The starting design is a 114-residue nanobody that sits across a set of strands and a neighbouring loop of its target, the acyl-coenzyme A thioesterase THEM4 from an unclassified Desulfotomaculum. All structures and binding outcomes here are computed predictions, not measurements.

Target sequence: MEDRRNNLCIACSSSNPNGFHVEFKLQDNVCRAYFTAGENHQGRNGLMHGGLISTLLDEAMGQLLWSQNKIAVTAEMKISFSLPVSIGEKLLIEARETDSSRRLCKLSAAITLPDEKQAVTAEGKFLPAKLQ

Starting nanobody: QVQLVESGGGLVQAEGSLRLSCLVSGDMLGKSSNGWYRQAPGKQREFVARIRSFDVIDYADSVRGRFTISKDNSKKTLYLQMGSLQPEDTAVYYCRLASTEDYWGQGTQVTVSS

Structure prediction before any mutation:
């Protein structure tokens, strides 16, 4: 996976004091990580903020592309929130590529609760970008 | 409503093999977490194997290398191929679908004689 120690990425960088510090691992073409939200990740009382959930899903998909030597930016993300995500739950975050071409990479991602129920799903479209 | 129907249990000698099947109604196979759990008399139900979203497969340590989980989307069926069976594998085996809701089958008995 990408070494983020020298940047300030909110999701994966170990150097961002305000970040999630999520470590993603690639196995069998799936990018996976665990994350447990704390009180500073709340939206409504006791629940993880939907925007922060969206950040985890976006990063999982981006990290998968990075692992494939693809530099890409998020062009579109559709997120379905089906179950609440409570502070303190150990979340499983996973992403996989569903389709790709020279011009567009399509990925999916999900957050799974400790009881194996799938709380949030995402579909993302990513555009290749040049290193700058 | 989602229904799960297990089959393929029975009596088998130690070191033998069985194949369990779970018919999943609806179009939920492959879009959720499908797995097998088992419960021996006097014990808590325990995880055996599962195929999660994105076709990620997990096994309990006690069955790794001996059991193989698979699925056939066209037949809407989840399988558990059990090899090198031992008496401690004796249990009722349950099929489970975990999506936004939690569904369980009725179970199928597997008995391994020594």
């Amino acid at each position: 996976m990408e070494d983020r120690r020298n940047n300030l990425c909110i999701a994966c960088s170990s150097s961002n004091p305000n970040g999630f510090h999520v470590e993603f691992k690639l196995q069998d073409n799936v990018c996976r990580a665990y994350f447990t939200a704390g009180e500073n990740h709340q939206g409504r009382n006791g629940l993880m903020h939907g925007g922060l959930i969206s950040t985890l899903l976006d990063e999982a998909m981006g990290q998968l592309l990075w692992s494939q030597n693809k530099i890409a930016v998020t062009a579109e993300m559709k997120i379905s929130f089906s179950l609440p995500v409570s502070i303190g739950e150990k979340l499983l975050i996973e992403a996989r590529e569903t389709d790709s071409s020279r011009r567009l990479c399509k990925l999916s991602a999900a957050i799974t609760l400790p009881d194996e129920k799938q709380a949030v799903t995402a579909e993302g479209k990513f555009l290749p970008a040049k290193l700058q | 409503q989602v229904q799960l129907v297990e089959s393929g249990g029975g009596l088998v000698q130690a070191e033998g093999s069985l194949r369990l099947s779970c018919l999943v109604s609806g179009d939920m196979l492959g879009k959720s977490s499908n797995g097998w759990y088992r419960q021996a008399p006097g014990k808590q139900r325990e995880f055996v194997a599962r195929i999660r979203s994105f076709d990620v497969i997990d096994y309990a340590d006690s069955v790794r290398g001996r059991f193989t989980i698979s699925k056939d989307n066209s037949k809407k069926t989840l399988y558990l191929q059990m090899g090198s069976l031992q008496p401690e594998d004796t249990a009722v085996y349950y099929c489970r679908l975990a999506s936004t809701e939690d569904y369980w089958g009725q179970g199928t008995q597997v008995t391994v004689s020594s």

Numbering is sequential along each chain and follows no antibody scheme. On the strands, binder Phe54 in CDR2 lies against target Val30, Glu94, Arg96 and Ser108 to Ala110. At the loop, binder Ser33, Tyr37, Arg50, Arg96 and Ala98 surround target Glu116.

## Trial 1

Is p.Thr100Leu worth pursuing for binding, where the CDR3 threonine only grazes target Ser82, Leu83, Lys117 and Gln118?

No, it is predicted to bind worse, so threonine stays. The variant cannot be placed reliably on the target; perhaps leucine is too bulky for this edge.

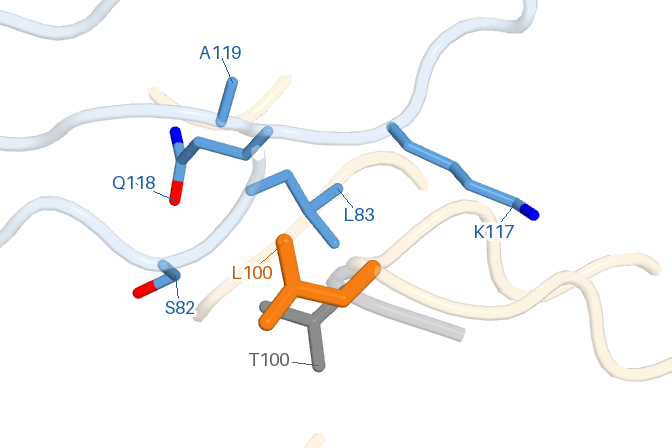
Binder p.Thr100Leu laid onto the parent's pose, with the old side chain gray, the new one orange, and target Ser82, Leu83, Lys117 and Gln118 blue. Only one of the repeated predictions is pictured each time, with dashes for its possible hydrogen bonds; the discussion ignores those that don't recur across predictions.

## Trial 2

Which way would binding move with p.Arg52Tyr, replacing a CDR2 arginine that touches target Leu92, pairs with Glu94 and lies near Arg32?

Upward, the prediction says, and the replacement is kept. Tyrosine retains the Leu92 contact but gives up the salt bridge. Binder Val56 now reaches target Arg32, while binder Phe54 gains target Ala95 and loses a backbone hydrogen bond to target Arg96. Relieving repulsion from Arg32 probably outweighs the losses.

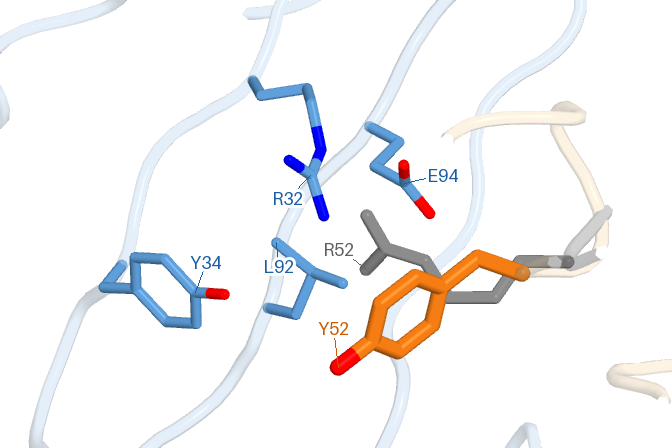
Binder p.Arg52Tyr with target Arg32, Tyr34, Leu92 and Glu94.

## Trial 3

Does p.Val56Lys damage binding, given that the CDR2 valine rests on target Val30 and Arg32?

It doesn't; predicted binding improves greatly, and lysine joins the parent sequence. It lies against target Arg32 and hydrogen-bonds to Tyr34. Binder Tyr52 gains target Thr112, and binder Phe54 adds a backbone hydrogen bond to Arg32. Lysine's reach may help, as may its positive charge near target Glu94.

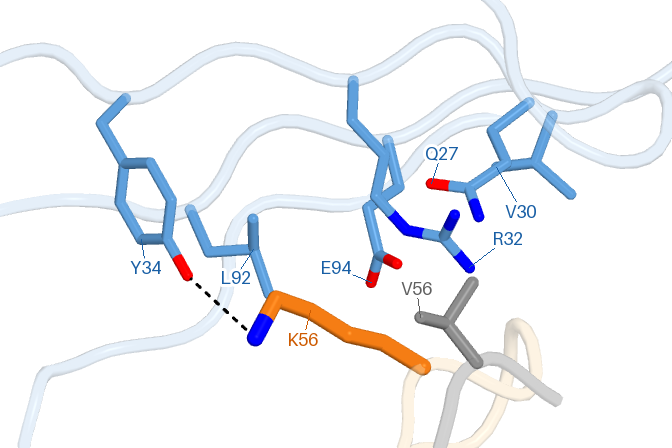
Binder p.Val56Lys with target Val30, Arg32, Tyr34 and Glu94.

## Trial 4

Is p.Ser32Gly worth pursuing, at a CDR1 serine with no lasting target contact?

Yes, it is predicted to bind better and is carried forward. Glycine makes no steady contact either, but neighbouring binder Ser33 now nestles against target Glu116. A more flexible backbone may let the loop settle.

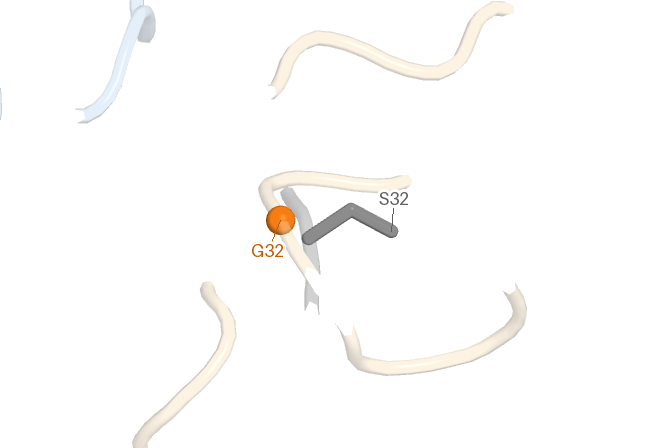
Binder p.Ser32Gly, with no target residue close enough to draw.

## Trial 5

Where would binding go if the parent sequence acquired p.Ser99Asn, at a CDR3 serine hydrogen-bonded backbone to backbone with target Gln118?

Probably nowhere; the prediction stays flat, and serine remains. Asparagine makes the same bond, presumably because a main-chain contact depends little on the side chain.

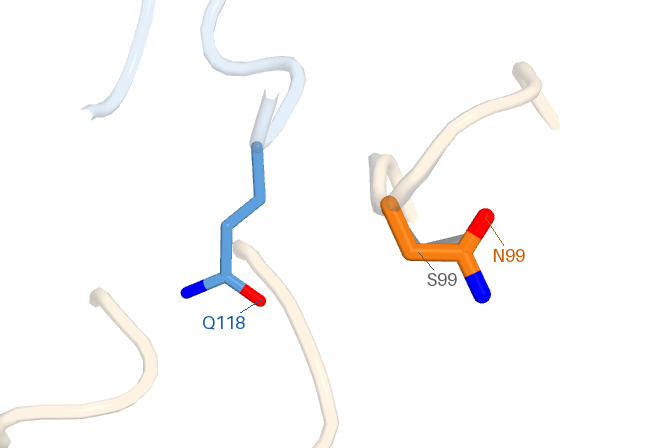
Binder p.Ser99Asn with target Gln118.

## Trial 6

Does p.Arg96Gln damage binding, when this CDR3 arginine forms a salt bridge with target Glu116 and a hydrogen bond to the Asp115 backbone?

It does; predicted binding suffers severely, and arginine is retained. No dependable binding arrangement emerges. Glutamine is shorter and neutral, so loss of the charge pair is the likely cause.

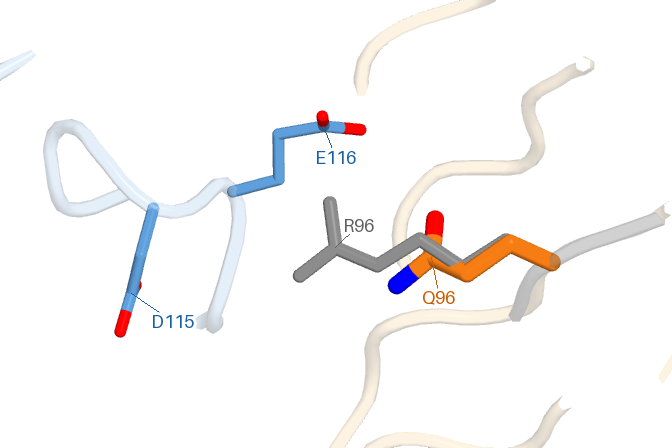
Binder p.Arg96Gln laid onto the parent's pose, with target Asp115 and Glu116.

## Trial 7

Is p.Lys56Asp worth pursuing, where the binder's lysine currently leans on target Arg32?

No, it is predicted to bind far worse, and lysine stays. Aspartate still touches Arg32, but binder Tyr52 loses target Leu92 and Thr112. An acid beside an arginine looks attractive, yet target Glu94 is also nearby and may repel it, unsettling CDR2.

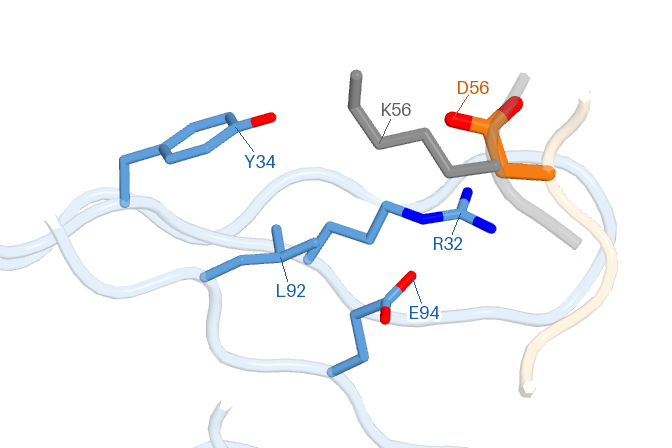
Binder p.Lys56Asp with target Arg32, Tyr34, Leu92 and Glu94.

## Trial 8

In which direction would p.Tyr52Phe move binding, with the binder's tyrosine lying against target Leu92 and Thr112?

Neither, by the prediction, so the parent sequence is unchanged. Phenylalanine keeps Thr112 and trades Leu92 for target Glu116. The tyrosine hydroxyl appears to contribute little.

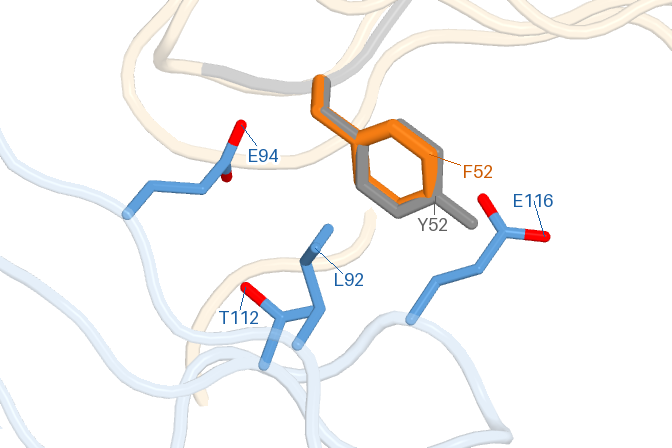
Binder p.Tyr52Phe with target Leu92, Glu94, Thr112 and Glu116.

## Trial 9

Does p.Tyr52Gly/p.Ser53Ile damage binding? Binder Tyr52 touches target Leu92 and Thr112, while binder Ser53 has a hydrogen bond to target Gln118 and a backbone one to target Arg96.

It doesn't; computed binding improves, and both replacements are kept. Gly52 has no stable contact, and binder Ser33 stops packing against target Glu116. Ile53 preserves the backbone bond and rests against Gln118. Isoleucine packing, glycine flexibility or both could be responsible, since neither replacement is tried alone.

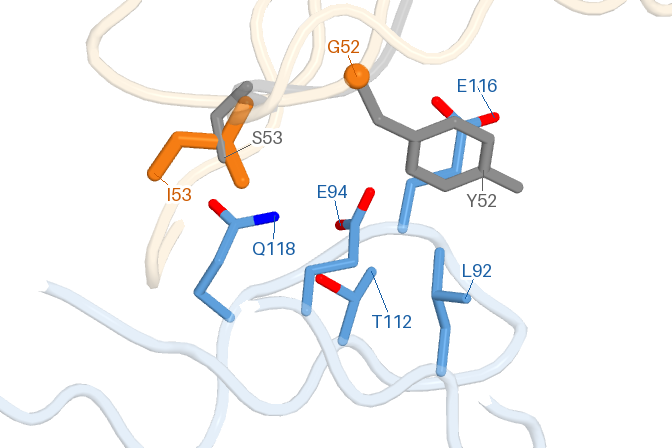
Binder p.Tyr52Gly/p.Ser53Ile with target Leu92, Thr112, Glu116 and Gln118.

## Trial 10

Is p.Phe54Glu worth pursuing? The binder's phenylalanine covers target Val30, Glu94 to Arg96 and Ser108 to Ala110, with a backbone hydrogen bond to Arg32.

No, it is expected to bind far worse, and phenylalanine stays. The variant finds no convincing position. Glutamate probably cannot replace the ring's broad packing, and it would bury a negative charge beside target Glu94.

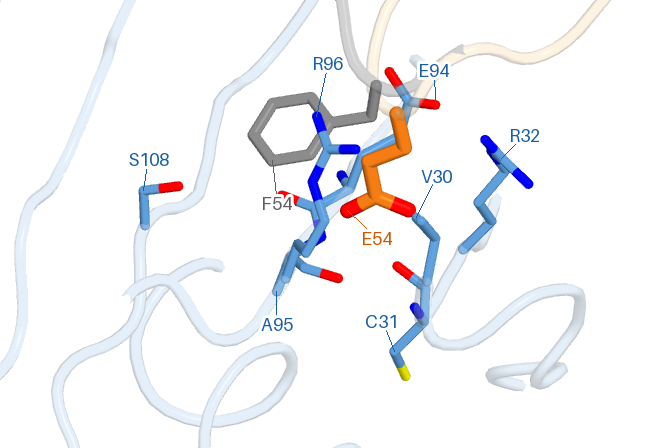
Binder p.Phe54Glu laid onto the parent's pose, with target Val30, Arg32, Glu94, Arg96 and Ser108.

## Trial 11

Which way would binding move with p.Arg96Phe, replacing the binder arginine that holds target Glu116 and the Asp115 backbone?

Downward, according to the prediction, so arginine remains. Phenylalanine lies against Glu116 but makes neither the salt bridge nor the hydrogen bond. Together with the glutamine result, this suggests that neither bulk nor polarity substitutes for arginine's charged tip.

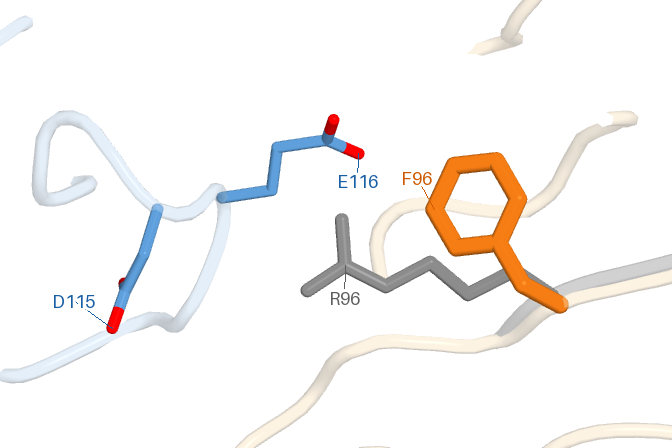
Binder p.Arg96Phe with target Asp115 and Glu116.

## Trial 12

Does p.Gly32Ala/p.Ala98Val damage binding, where binder Gly32 just brushes target Gln118 and binder Ala98, in CDR3, sits against target Glu116?

It does; modelled binding suffers, and neither replacement is kept. Ala32 still only brushes Gln118, while Val98 touches both Glu116 and target Lys117. These contacts don't explain the decline. A stiffer CDR1 or a crowded CDR3 is possible, but the trial cannot separate them.

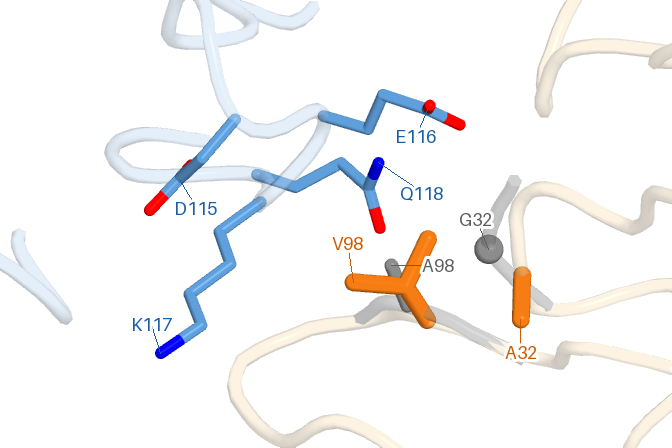
Binder p.Gly32Ala/p.Ala98Val with target Glu116, Lys117 and Gln118.

## Trial 13

Is p.Ser99Asn worth pursuing in the present parent sequence, whose serine still shares a main-chain hydrogen bond with target Gln118?

Not for binding, which is predicted to be about the same, so serine stays. Asparagine again preserves the bond, reinforcing the idea that the backbone does the work here.

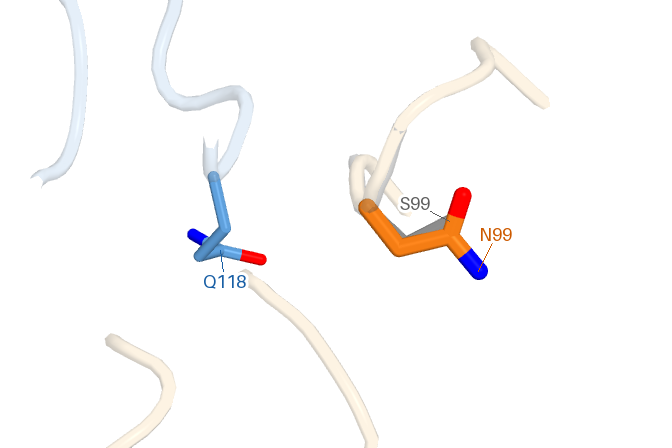
Binder p.Ser99Asn beside target Gln118.

## Trial 14

Where would p.Ser33Thr/p.Phe54Tyr take binding, given that binder Ser33 hydrogen-bonds to target Glu116 and binder Phe54 covers the strand patch around target Ala109?

Probably nowhere; predicted binding is level, and the pair is not adopted. Thr33 touches Glu116 and hydrogen-bonds to its backbone and to target Gln118. Tyr54 keeps most ring contacts, loses target Ala95, and adds hydrogen bonds to target Ser108 and the Ala109 backbone. Binder Ala98 also reaches target Lys117. The new bonds may only repay the cost of displacing water, or the replacements may offset each other.

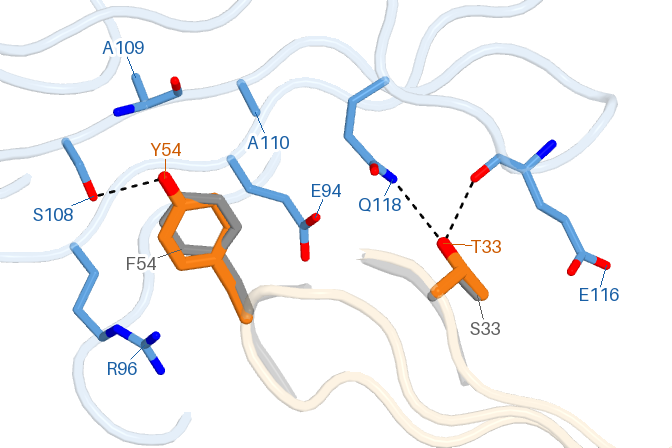
Binder p.Ser33Thr/p.Phe54Tyr with target Ser108, Ala109, Glu116 and Gln118.

## Trial 15

Does p.Ala98Tyr damage binding, at the binder alanine tucked against target Glu116?

It does; predicted binding falls sharply, and alanine is retained. The variant's placement is too uncertain to interpret, but a large ring probably crowds the binder residues gathered around Glu116.

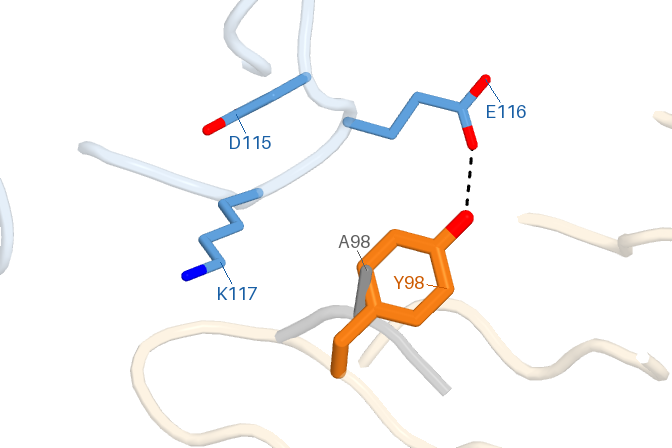
Binder p.Ala98Tyr laid onto the parent's pose, with target Asp115, Glu116 and Lys117.

## Which design comes out best?

The best design carries p.Ser32Gly/p.Arg52Gly/p.Ser53Ile/p.Val56Lys. It is predicted to bind far better than the start, with a confidently modelled interface.

Final nanobody: QVQLVESGGGLVQAEGSLRLSCLVSGDMLGKGSNGWYRQAPGKQREFVARIGIFDKIDYADSVRGRFTISKDNSKKTLYLQMGSLQPEDTAVYYCRLASTEDYWGQGTQVTVSS

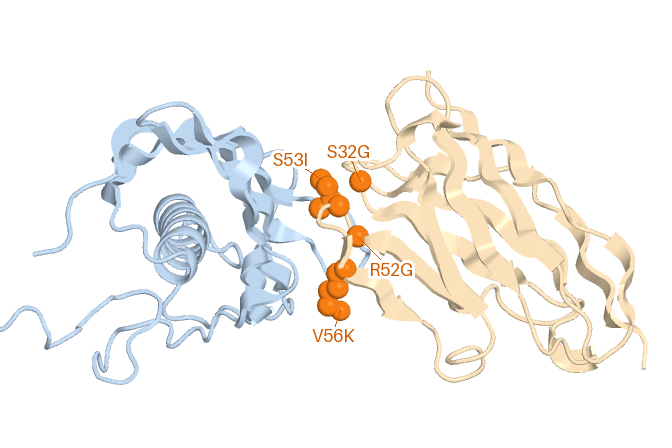
The whole final complex, with the target pale blue, the binder pale orange and side chains that differ from the start as orange spheres.

## What does this target want from a binder?

At the loop, the predictions favor positive charges and hydrogen-bond donors around target Glu116, supplied by binder Arg50, Arg96, Ser33 and Tyr37, with a small Ala98 alongside. Binder position 99 works through its backbone and accepts serine or asparagine.

On the strands, they favor an aromatic ring at binder position 54 and lysine at 56, while binder Asp55 pairs with target Arg96. A neutral residue is preferred to arginine at binder position 52, with Gly52 and Ile53 doing best as a pair. Glycine is also favored at binder position 32, despite little direct contact.

The predictions argue against acids at binder positions 54 and 56, a neutral replacement for binder Arg96, a large ring at 98 and leucine at 100. Added contacts alone do not ensure better predicted binding.